Designing a minibinder for a GntR family regulator

The target is a GntR family transcriptional regulator from Actinomycetes, possibly a single domain of the full protein.

Target sequence: MLISLDLNDPRPLHVQLSAAIRRAIADGSLGPGDRLPPARDIADALGVNVNTVLRSLRELRDEGLLEFRRGRGVTVVRRPDARESLAPRVVELLEEAARYGLRSDDVIDLIKEVACTLRPRPNVRSADGSCC

The site takes in the target's N-terminal strand (M1 to D6), a helical stretch from D41 to L46, and nearby loop residues including L7, D34, R35, P37 and P38. The binder has 93 residues and faces this site mainly with a beta sheet.

Starting binder: SKKELLEKVLERIKESKIGKEFEIEKTNLRESDGEAYLLKVKLKNGDKEHILSFYSGNIIIMFLEKGGKLSKEEVKEIKKFLKEEEKFLKENQ

Structure prediction before any mutation:
Amino acid sequence: MLISLDLNDPRPLHVQLSAAIRRAIADGSLGPGDRLPPARDIADALGVNVNTVLRSLRELRDEGLLEFRRGRGVTVVRRPDARESLAPRVVELLEEAARYGLRSDDVIDLIKEVACTLRPRPNVRSADGSCC
Amino acid sequence: SKKELLEKVLERIKESKIGKEFEIEKTNLRESDGEAYLLKVKLKNGDKEHILSFYSGNIIIMFLEKGGKLSKEEVKEIKKFLKEEEKFLKENQ
Repeated sequence: MLISLDLNDPRPLHVQLSAAIRRAIADGSLGPGDRLPPARDIADALGVNVNTVLRSLRELRDEGLLEFRRGRGVTVVRRPDARESLAPRVVELLEEAARYGLRSDDVIDLIKEVACTLRPRPNVRSADGSCC
Repeated sequence: SKKELLEKVLERIKESKIGKEFEIEKTNLRESDGEAYLLKVKLKNGDKEHILSFYSGNIIIMFLEKGGKLSKEEVKEIKKFLKEEEKFLKENQ
């Protein structure tokens, strides 16, 4: 990732820094969960006041792009991945099903059965005999 | 190591067109948070001044133009060199 600042740009430095980090997140140069250097090290590296850096980082936090974590510094917010968000609930379902004597294959069949009772999409056909 | 990699970057700066056109006024290579290192290089030619900084964690390169005396062509040349250094760092980490 390249951050480029110009002291002669009419935009305040904190605006320039925010824009550079936002662009890096948007183009994937700075990915979810990535850790930024400490604000003091960014300030030292750029030769700017640490409060300028903190203002930029707080702005990006308020936009939901960064999070401040005790002991971990500043990290890029992880977008909830559907698989990552749902996996714990699937584990809980499988564990509960096991208490009723159901195996994973039984749970898969149940999911297919329940899914067939949901409102189908237009133009969905059961050409292969499956429900939906 | 990450420190050795940034030492190589410093030598590449010295041998580059930029390192020949600008005097390296100050260098600082230190440990940053955890296992990362920070290289800061201050370059000057008269009233033309800029800072190049390299963070070896998530490979962050920082460029600060001071004084506003760099031409558009000089800025473009610096950014081209920094893209080459980003590629070097990625290929050797």

All structures and binding effects here are computed predictions, not laboratory measurements. Each mutant is made from, and compared with, the best design so far, called the working design. Residues belong to the binder unless marked as the target's.

1. N28 has no lasting target contact, and K66 rests against target L7. Are N28K and K66R bad news for binding? Prediction: No, good news, binding rises. K28 forms a salt bridge with target D44, while R66 stays against target L7. The added charge pair is a plausible reason, though neither edit is tested alone. This mutant becomes the working design.

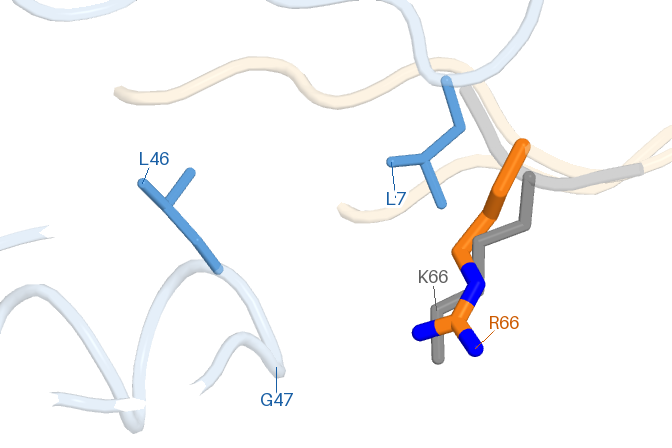
K66R near target L7, L46 and G47, with the old side chain gray, the new one orange and target residues blue. Throughout, dashed lines are the polar contacts of just the one model drawn; the text goes by what most predictions agree on, which may be fewer bonds.

2. M62 nestles among target I3, A45 and L46, and G67 makes a backbone hydrogen bond to target N8. Is the effect of M62A with G67D on affinity positive, negative or null? Prediction: Strongly negative. Of those partners, A62 reaches only target L46, and D67 just grazes target N8. Lost hydrophobic contact and the lost hydrogen bond may both contribute.

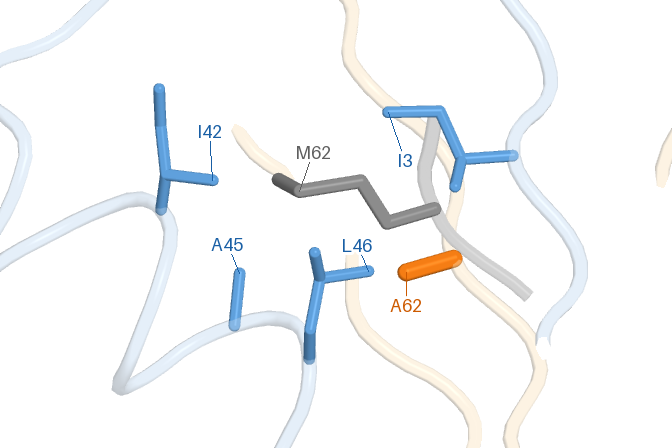
M62A beside target I3, I42, A45 and L46.

3. M62 lies in that same hydrophobic patch, while K83, in helix 3, has no regular target partner. Is M62A with K83E tolerated without loss of affinity? Prediction: No, much affinity is lost. Again A62 retains only target L46, and E83 finds no partner. The shared edit suggests that alanine is too small to fill the patch.

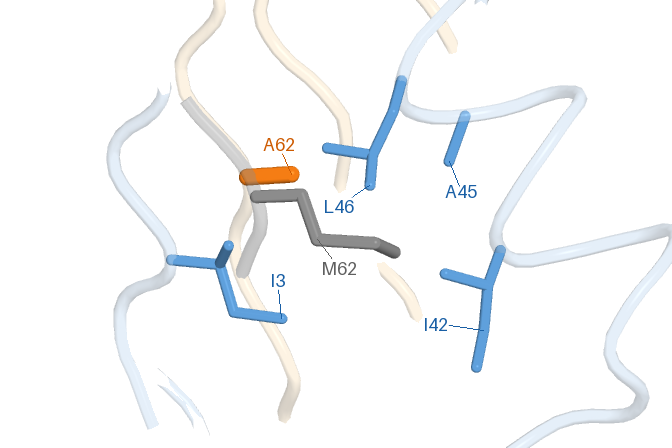
M62A with target I3, I42, A45 and L46 around it.

4. N58 hydrogen-bonds to the backbone of target R35. I61, in strand 4, pairs its backbone with target M1 and I3 and touches target L2. K80 has no stable contact. Do N58D, I61T and K80E spell trouble for binding? Prediction: No, binding improves. D58 only brushes target R35, E80 stays clear, and T61 lies against target M1, I3 and P37.

The pose shifts, and strand 4 slides by one residue along the target's strand. M62 takes over the backbone pairing with target M1 and I3, and F63 enters the hydrophobic patch. This new register may explain the gain, but no single edit can be credited. All three carry into the working design.

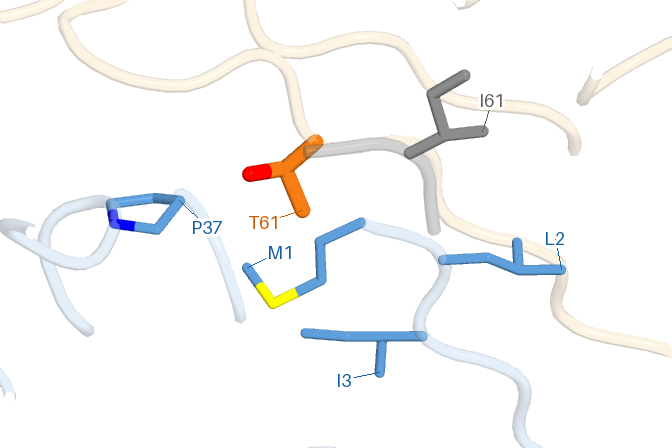
I61T beside target M1, L2, I3 and P37.

5. L64 pairs its backbone with target I3 and L5 and leans on target S4. Which way does L64I move affinity? Prediction: Sharply down. I64 touches target L46 instead, the pairing is gone, and T61 loses target I3. Isoleucine branches closer to the backbone than leucine, which may disturb how the strands line up.

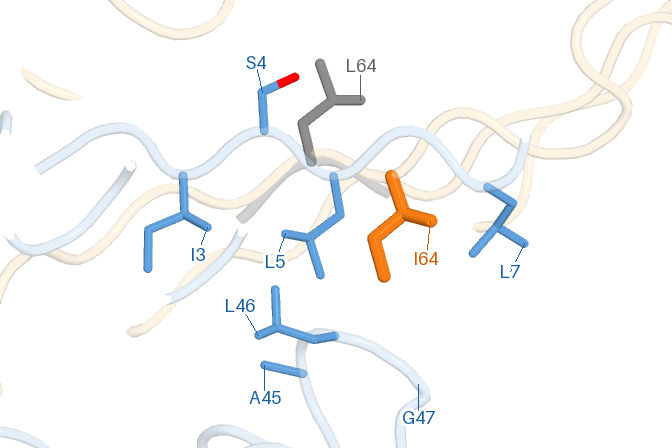
L64I near target I3, S4, L5 and L46.

6. Y55 covers target P37, P38 and D41, and D58 skims target R35. R66 pairs its backbone with target L5 and L7 and forms a salt bridge with target D6. Does affinity survive Y55M, D58E and R66K? Prediction: No, it falls steeply. The pose moves, M55 misses target P38, and E58 makes only glancing contacts. K66 touches target L7 without the pairing or salt bridge. Losses at either end of the site could be responsible.

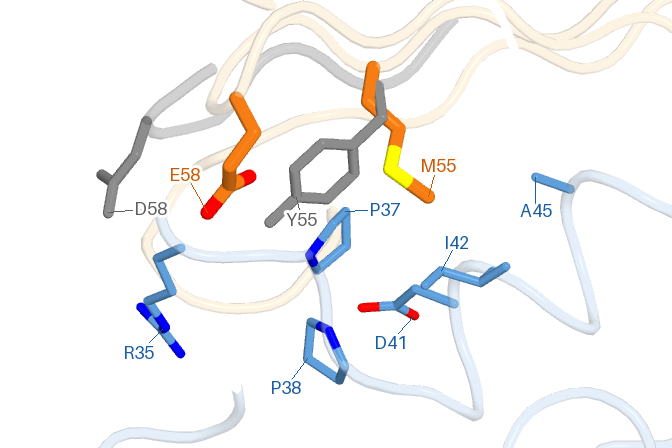
Y55M and D58E near target R35, P37, P38 and D41.

7. Y55 spans target P37, P38 and D41, and E65 sits against target L7. Real talk, are Y55V and E65L bad news? Prediction: Yes, binding suffers badly. The complex cannot be placed reliably, so there are no new contacts to interpret. Aromatic rings stack well on prolines, and valine may be a poor substitute, but the leucine could also be at fault.

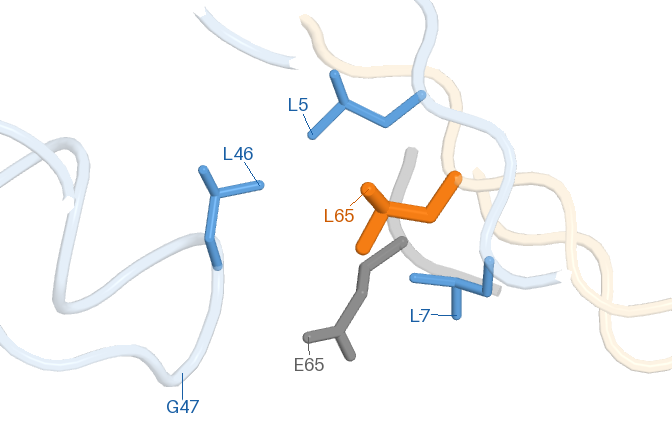
E65L with target L5, L7, L46 and G47.

8. S32 hydrogen-bonds to target D41. Is the effect of S32R positive, negative or null? Prediction: Strongly negative. R32 forms salt bridges with target D41 and D44, but the pose shifts, K28 loses target D44 and R30 loses target D41. The long arginine seems to compete with its neighbours for acids that already have partners.

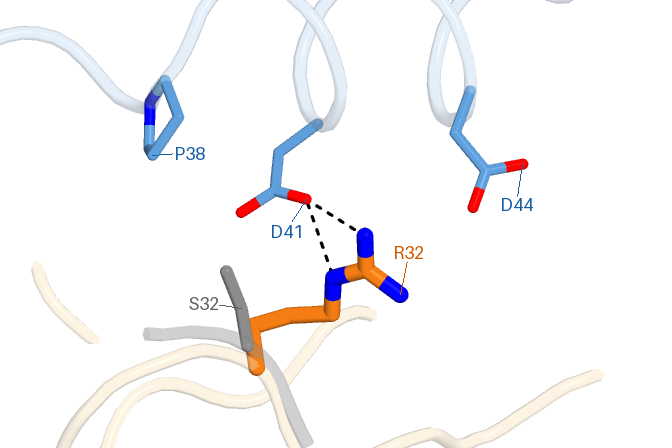
S32R beside target P38, D41 and D44.

9. E65 contacts target L7. Is the shorter acid of E65D tolerated? Prediction: No, affinity drops a long way. D65 pairs its backbone with target L5 and brings its negative charge close to target D6. I59 pairs with target M1, as in the starting design. Repulsion and a slip toward the old register are likely causes.

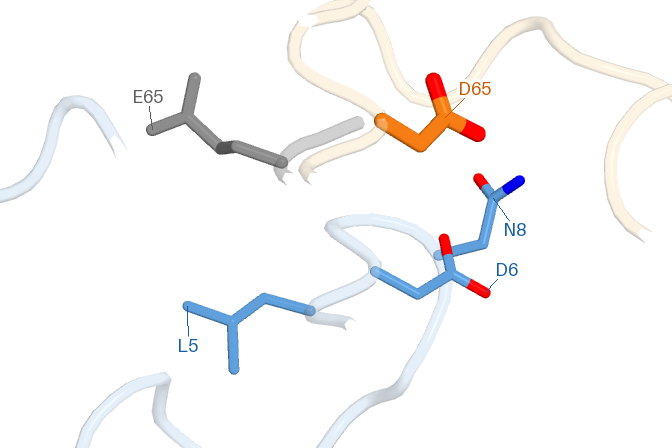
E65D near target L5, D6 and N8, with the old binder laid onto the new pose.

10. F63 sits among target I3, I42, A45 and L46. Is F63L bad for binding? Prediction: Yes, very. The pose shifts, L63 pairs its backbone with target I3 and L5, and M62 returns to target L46. This resembles the starting arrangement, suggesting that the aromatic ring helps anchor the newer register.

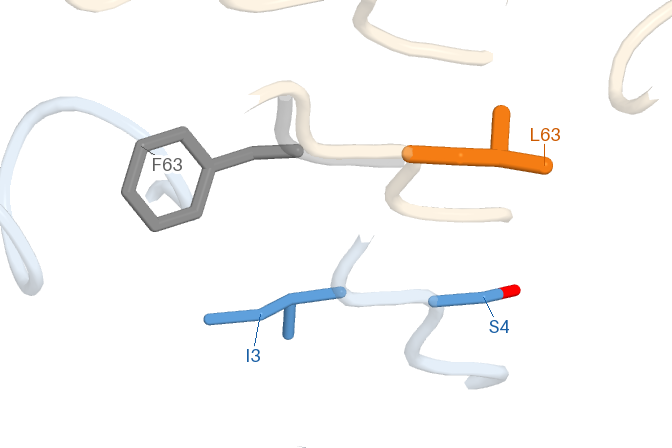
F63L near target I3 and S4, with the old binder overlaid on the new pose.

11. M62 now pairs its backbone with target M1 and I3 and touches target L2. What does M62A alone do to affinity? Prediction: It lowers it greatly. A62 keeps the pairing with target I3 but loses target M1 and L2. Even outside the hydrophobic patch, methionine appears to help hold the strands together.

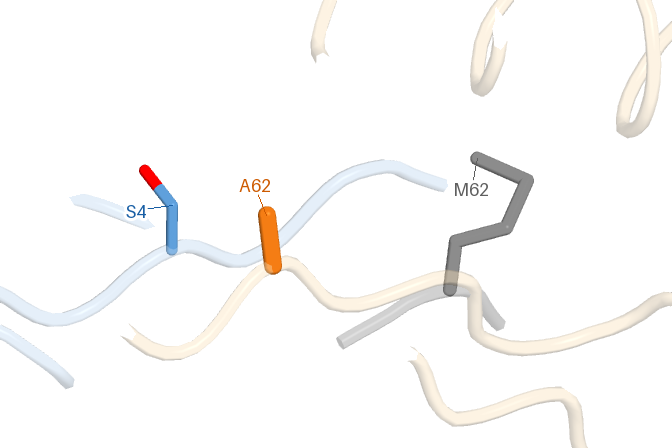
M62A near target S4, with the old binder laid onto the new pose.

12. R30 forms salt bridges with target D41 and D44, though it lies near the positive target R40. L38 touches target D44, and F63 fills the hydrophobic patch. Are R30L, L38F and F63L tolerated together? Prediction: No, the loss of affinity is large. No dependable binding arrangement emerges. F63L is already damaging alone, so this says little about the other edits.

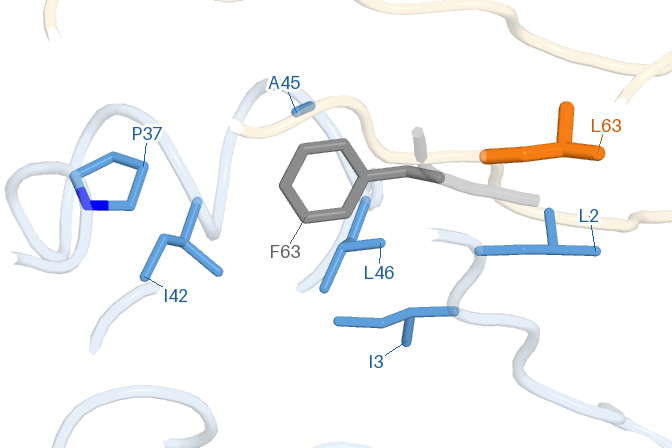
F63L with target I3, I42, A45 and L46.

13. R30 bridges target D41 and D44, L38 meets target D44, and D58 grazes target R35. Do R30K, L38M and D58N hurt binding? Prediction: Yes, binding weakens. K30 keeps the salt bridges, M38 reaches target P37, D41 and A45, and N58 regains its hydrogen bond to the backbone of target R35. However, the pose shifts and Y55 loses target P38 and D41. The local gains may come at the cost of the overall fit.

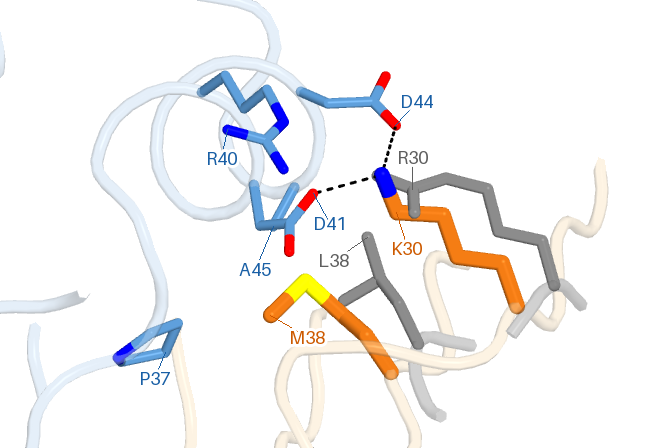
L38M and R30K near target P37, R40, D41, D44 and A45.

14. E65 lies against target L7. Is the effect of E65A on affinity positive, negative or null? Prediction: Positive. A65 tucks against target L46. A small, uncharged side chain probably suits this leucine-lined spot better than either acid. The edit joins the working design.

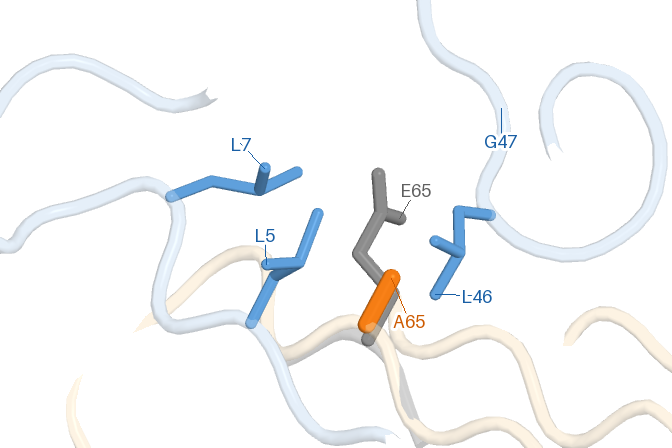
E65A beside target L5, L7, L46 and G47.

15. K40 grips target D44 through a salt bridge and a hydrogen bond to its backbone. I60 pairs its backbone with target M1. Are K40I and I60K tolerated? Prediction: No, affinity falls heavily. I40 has no lasting contact, and K60 turns to target S29, L30, D34 and R35, forming a salt bridge with target D34. The pose shifts, and K28 also loses target D44. The new contacts apparently cannot replace the old anchors.

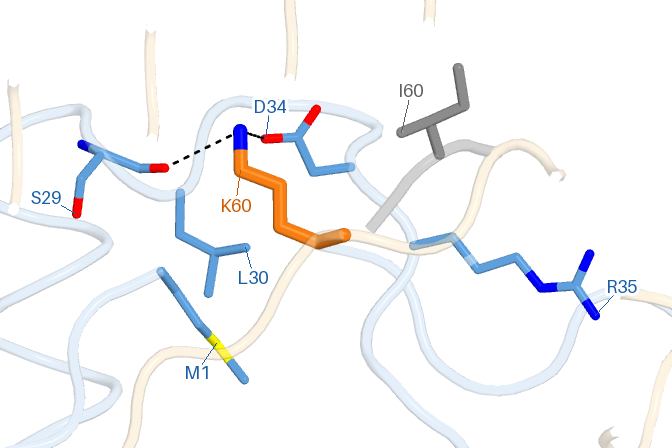
I60K near target M1, S29, L30, D34 and R35, with the old binder overlaid on the new pose.

16. E86, in helix 3, hydrogen-bonds to the backbone of target M1. Is E86I bad news for binding? Prediction: Yes, binding suffers. I86 makes no consistent contact, and L82 replaces K79 against target L2. Isoleucine's side chain cannot accept a hydrogen bond, which likely explains the loss.

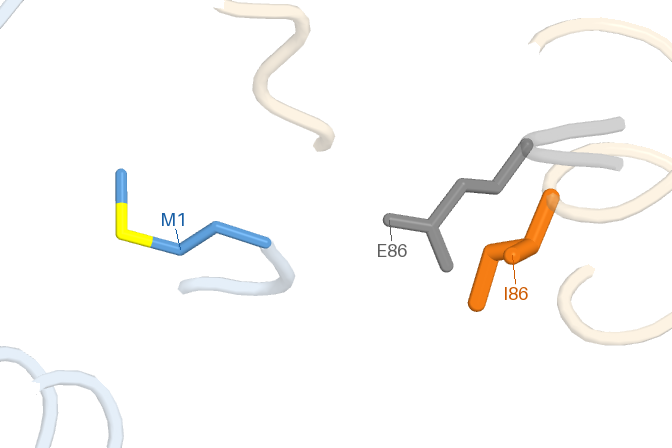
E86I beside target M1.

17. F63 is enclosed by target I3, I42, A45 and L46. How does F63K affect affinity? Prediction: Very negatively. The pose moves, and K63 only brushes target L5. Charge is costly to bury, and since leucine also fares poorly here, losing the ring probably matters too.

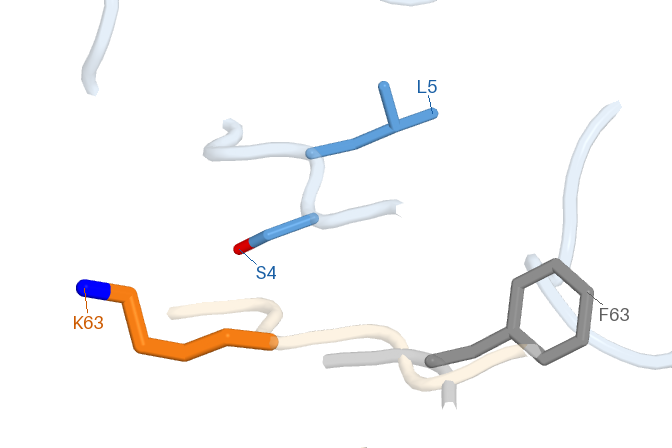
F63K near target S4 and L5, with the old binder laid onto the new pose.

18. L38 touches target D44, T61 rests on target M1 and I3, and R66 holds target L5, D6 and L7. Does affinity withstand L38R, T61F and R66N? Prediction: No, much of it is lost. All three new residues make only faint contact, and K28 and K40 lose bonds to target D44. Crowding from the larger side chains or the missing salt bridge to target D6 could be the cause.

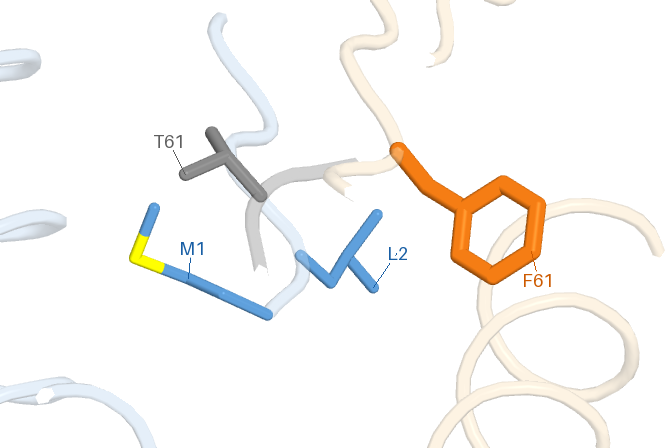
T61F near target M1 and L2, with the old binder overlaid on the new pose.

The best design is mutant 14, carrying N28K, N58D, I61T, E65A, K66R and K80E. It is predicted to bind far better than the start, and its interface is modelled with confidence.

Final binder: SKKELLEKVLERIKESKIGKEFEIEKTKLRESDGEAYLLKVKLKNGDKEHILSFYSGDIITMFLARGGKLSKEEVKEIKEFLKEEEKFLKENQ

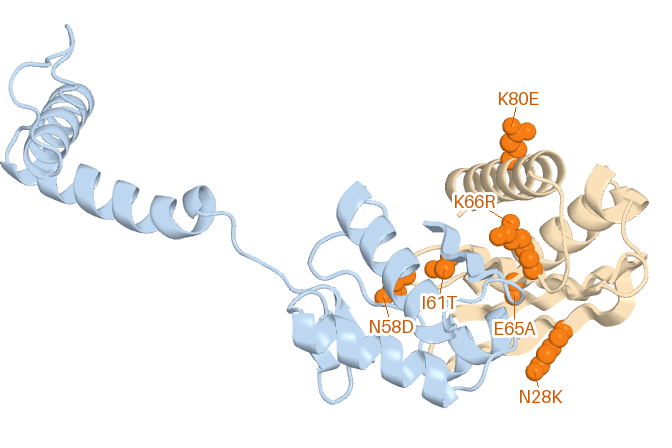
The whole final complex, with the target pale blue, the binder pale orange and side chains that differ from the start as orange spheres.

What does this target want from a binder? The predictions favor a strand that pairs with the target's N-terminal strand through I60, M62, L64 and R66, with R66 also countering target D6. They favor methionine at 62, leucine at 64, an aromatic ring at 63 among target I3, I42, A45 and L46, and a small, neutral residue at 65. Around target D41 and D44, the favored arrangement is positive K28, R30 and K40 with a small, polar S32. Y55 covers the target's prolines, and E86 accepts a hydrogen bond from target M1. T61 and D58 belong to the favored design, although their separate contributions are unknown.

The predictions argue against shrinking 62, replacing the ring at 63 with leucine or lysine, isoleucine at 64 or 86, an acid at 65, and arginine at 32. Above all, they disfavor gaining a local contact at the expense of the strand register or of existing salt bridges.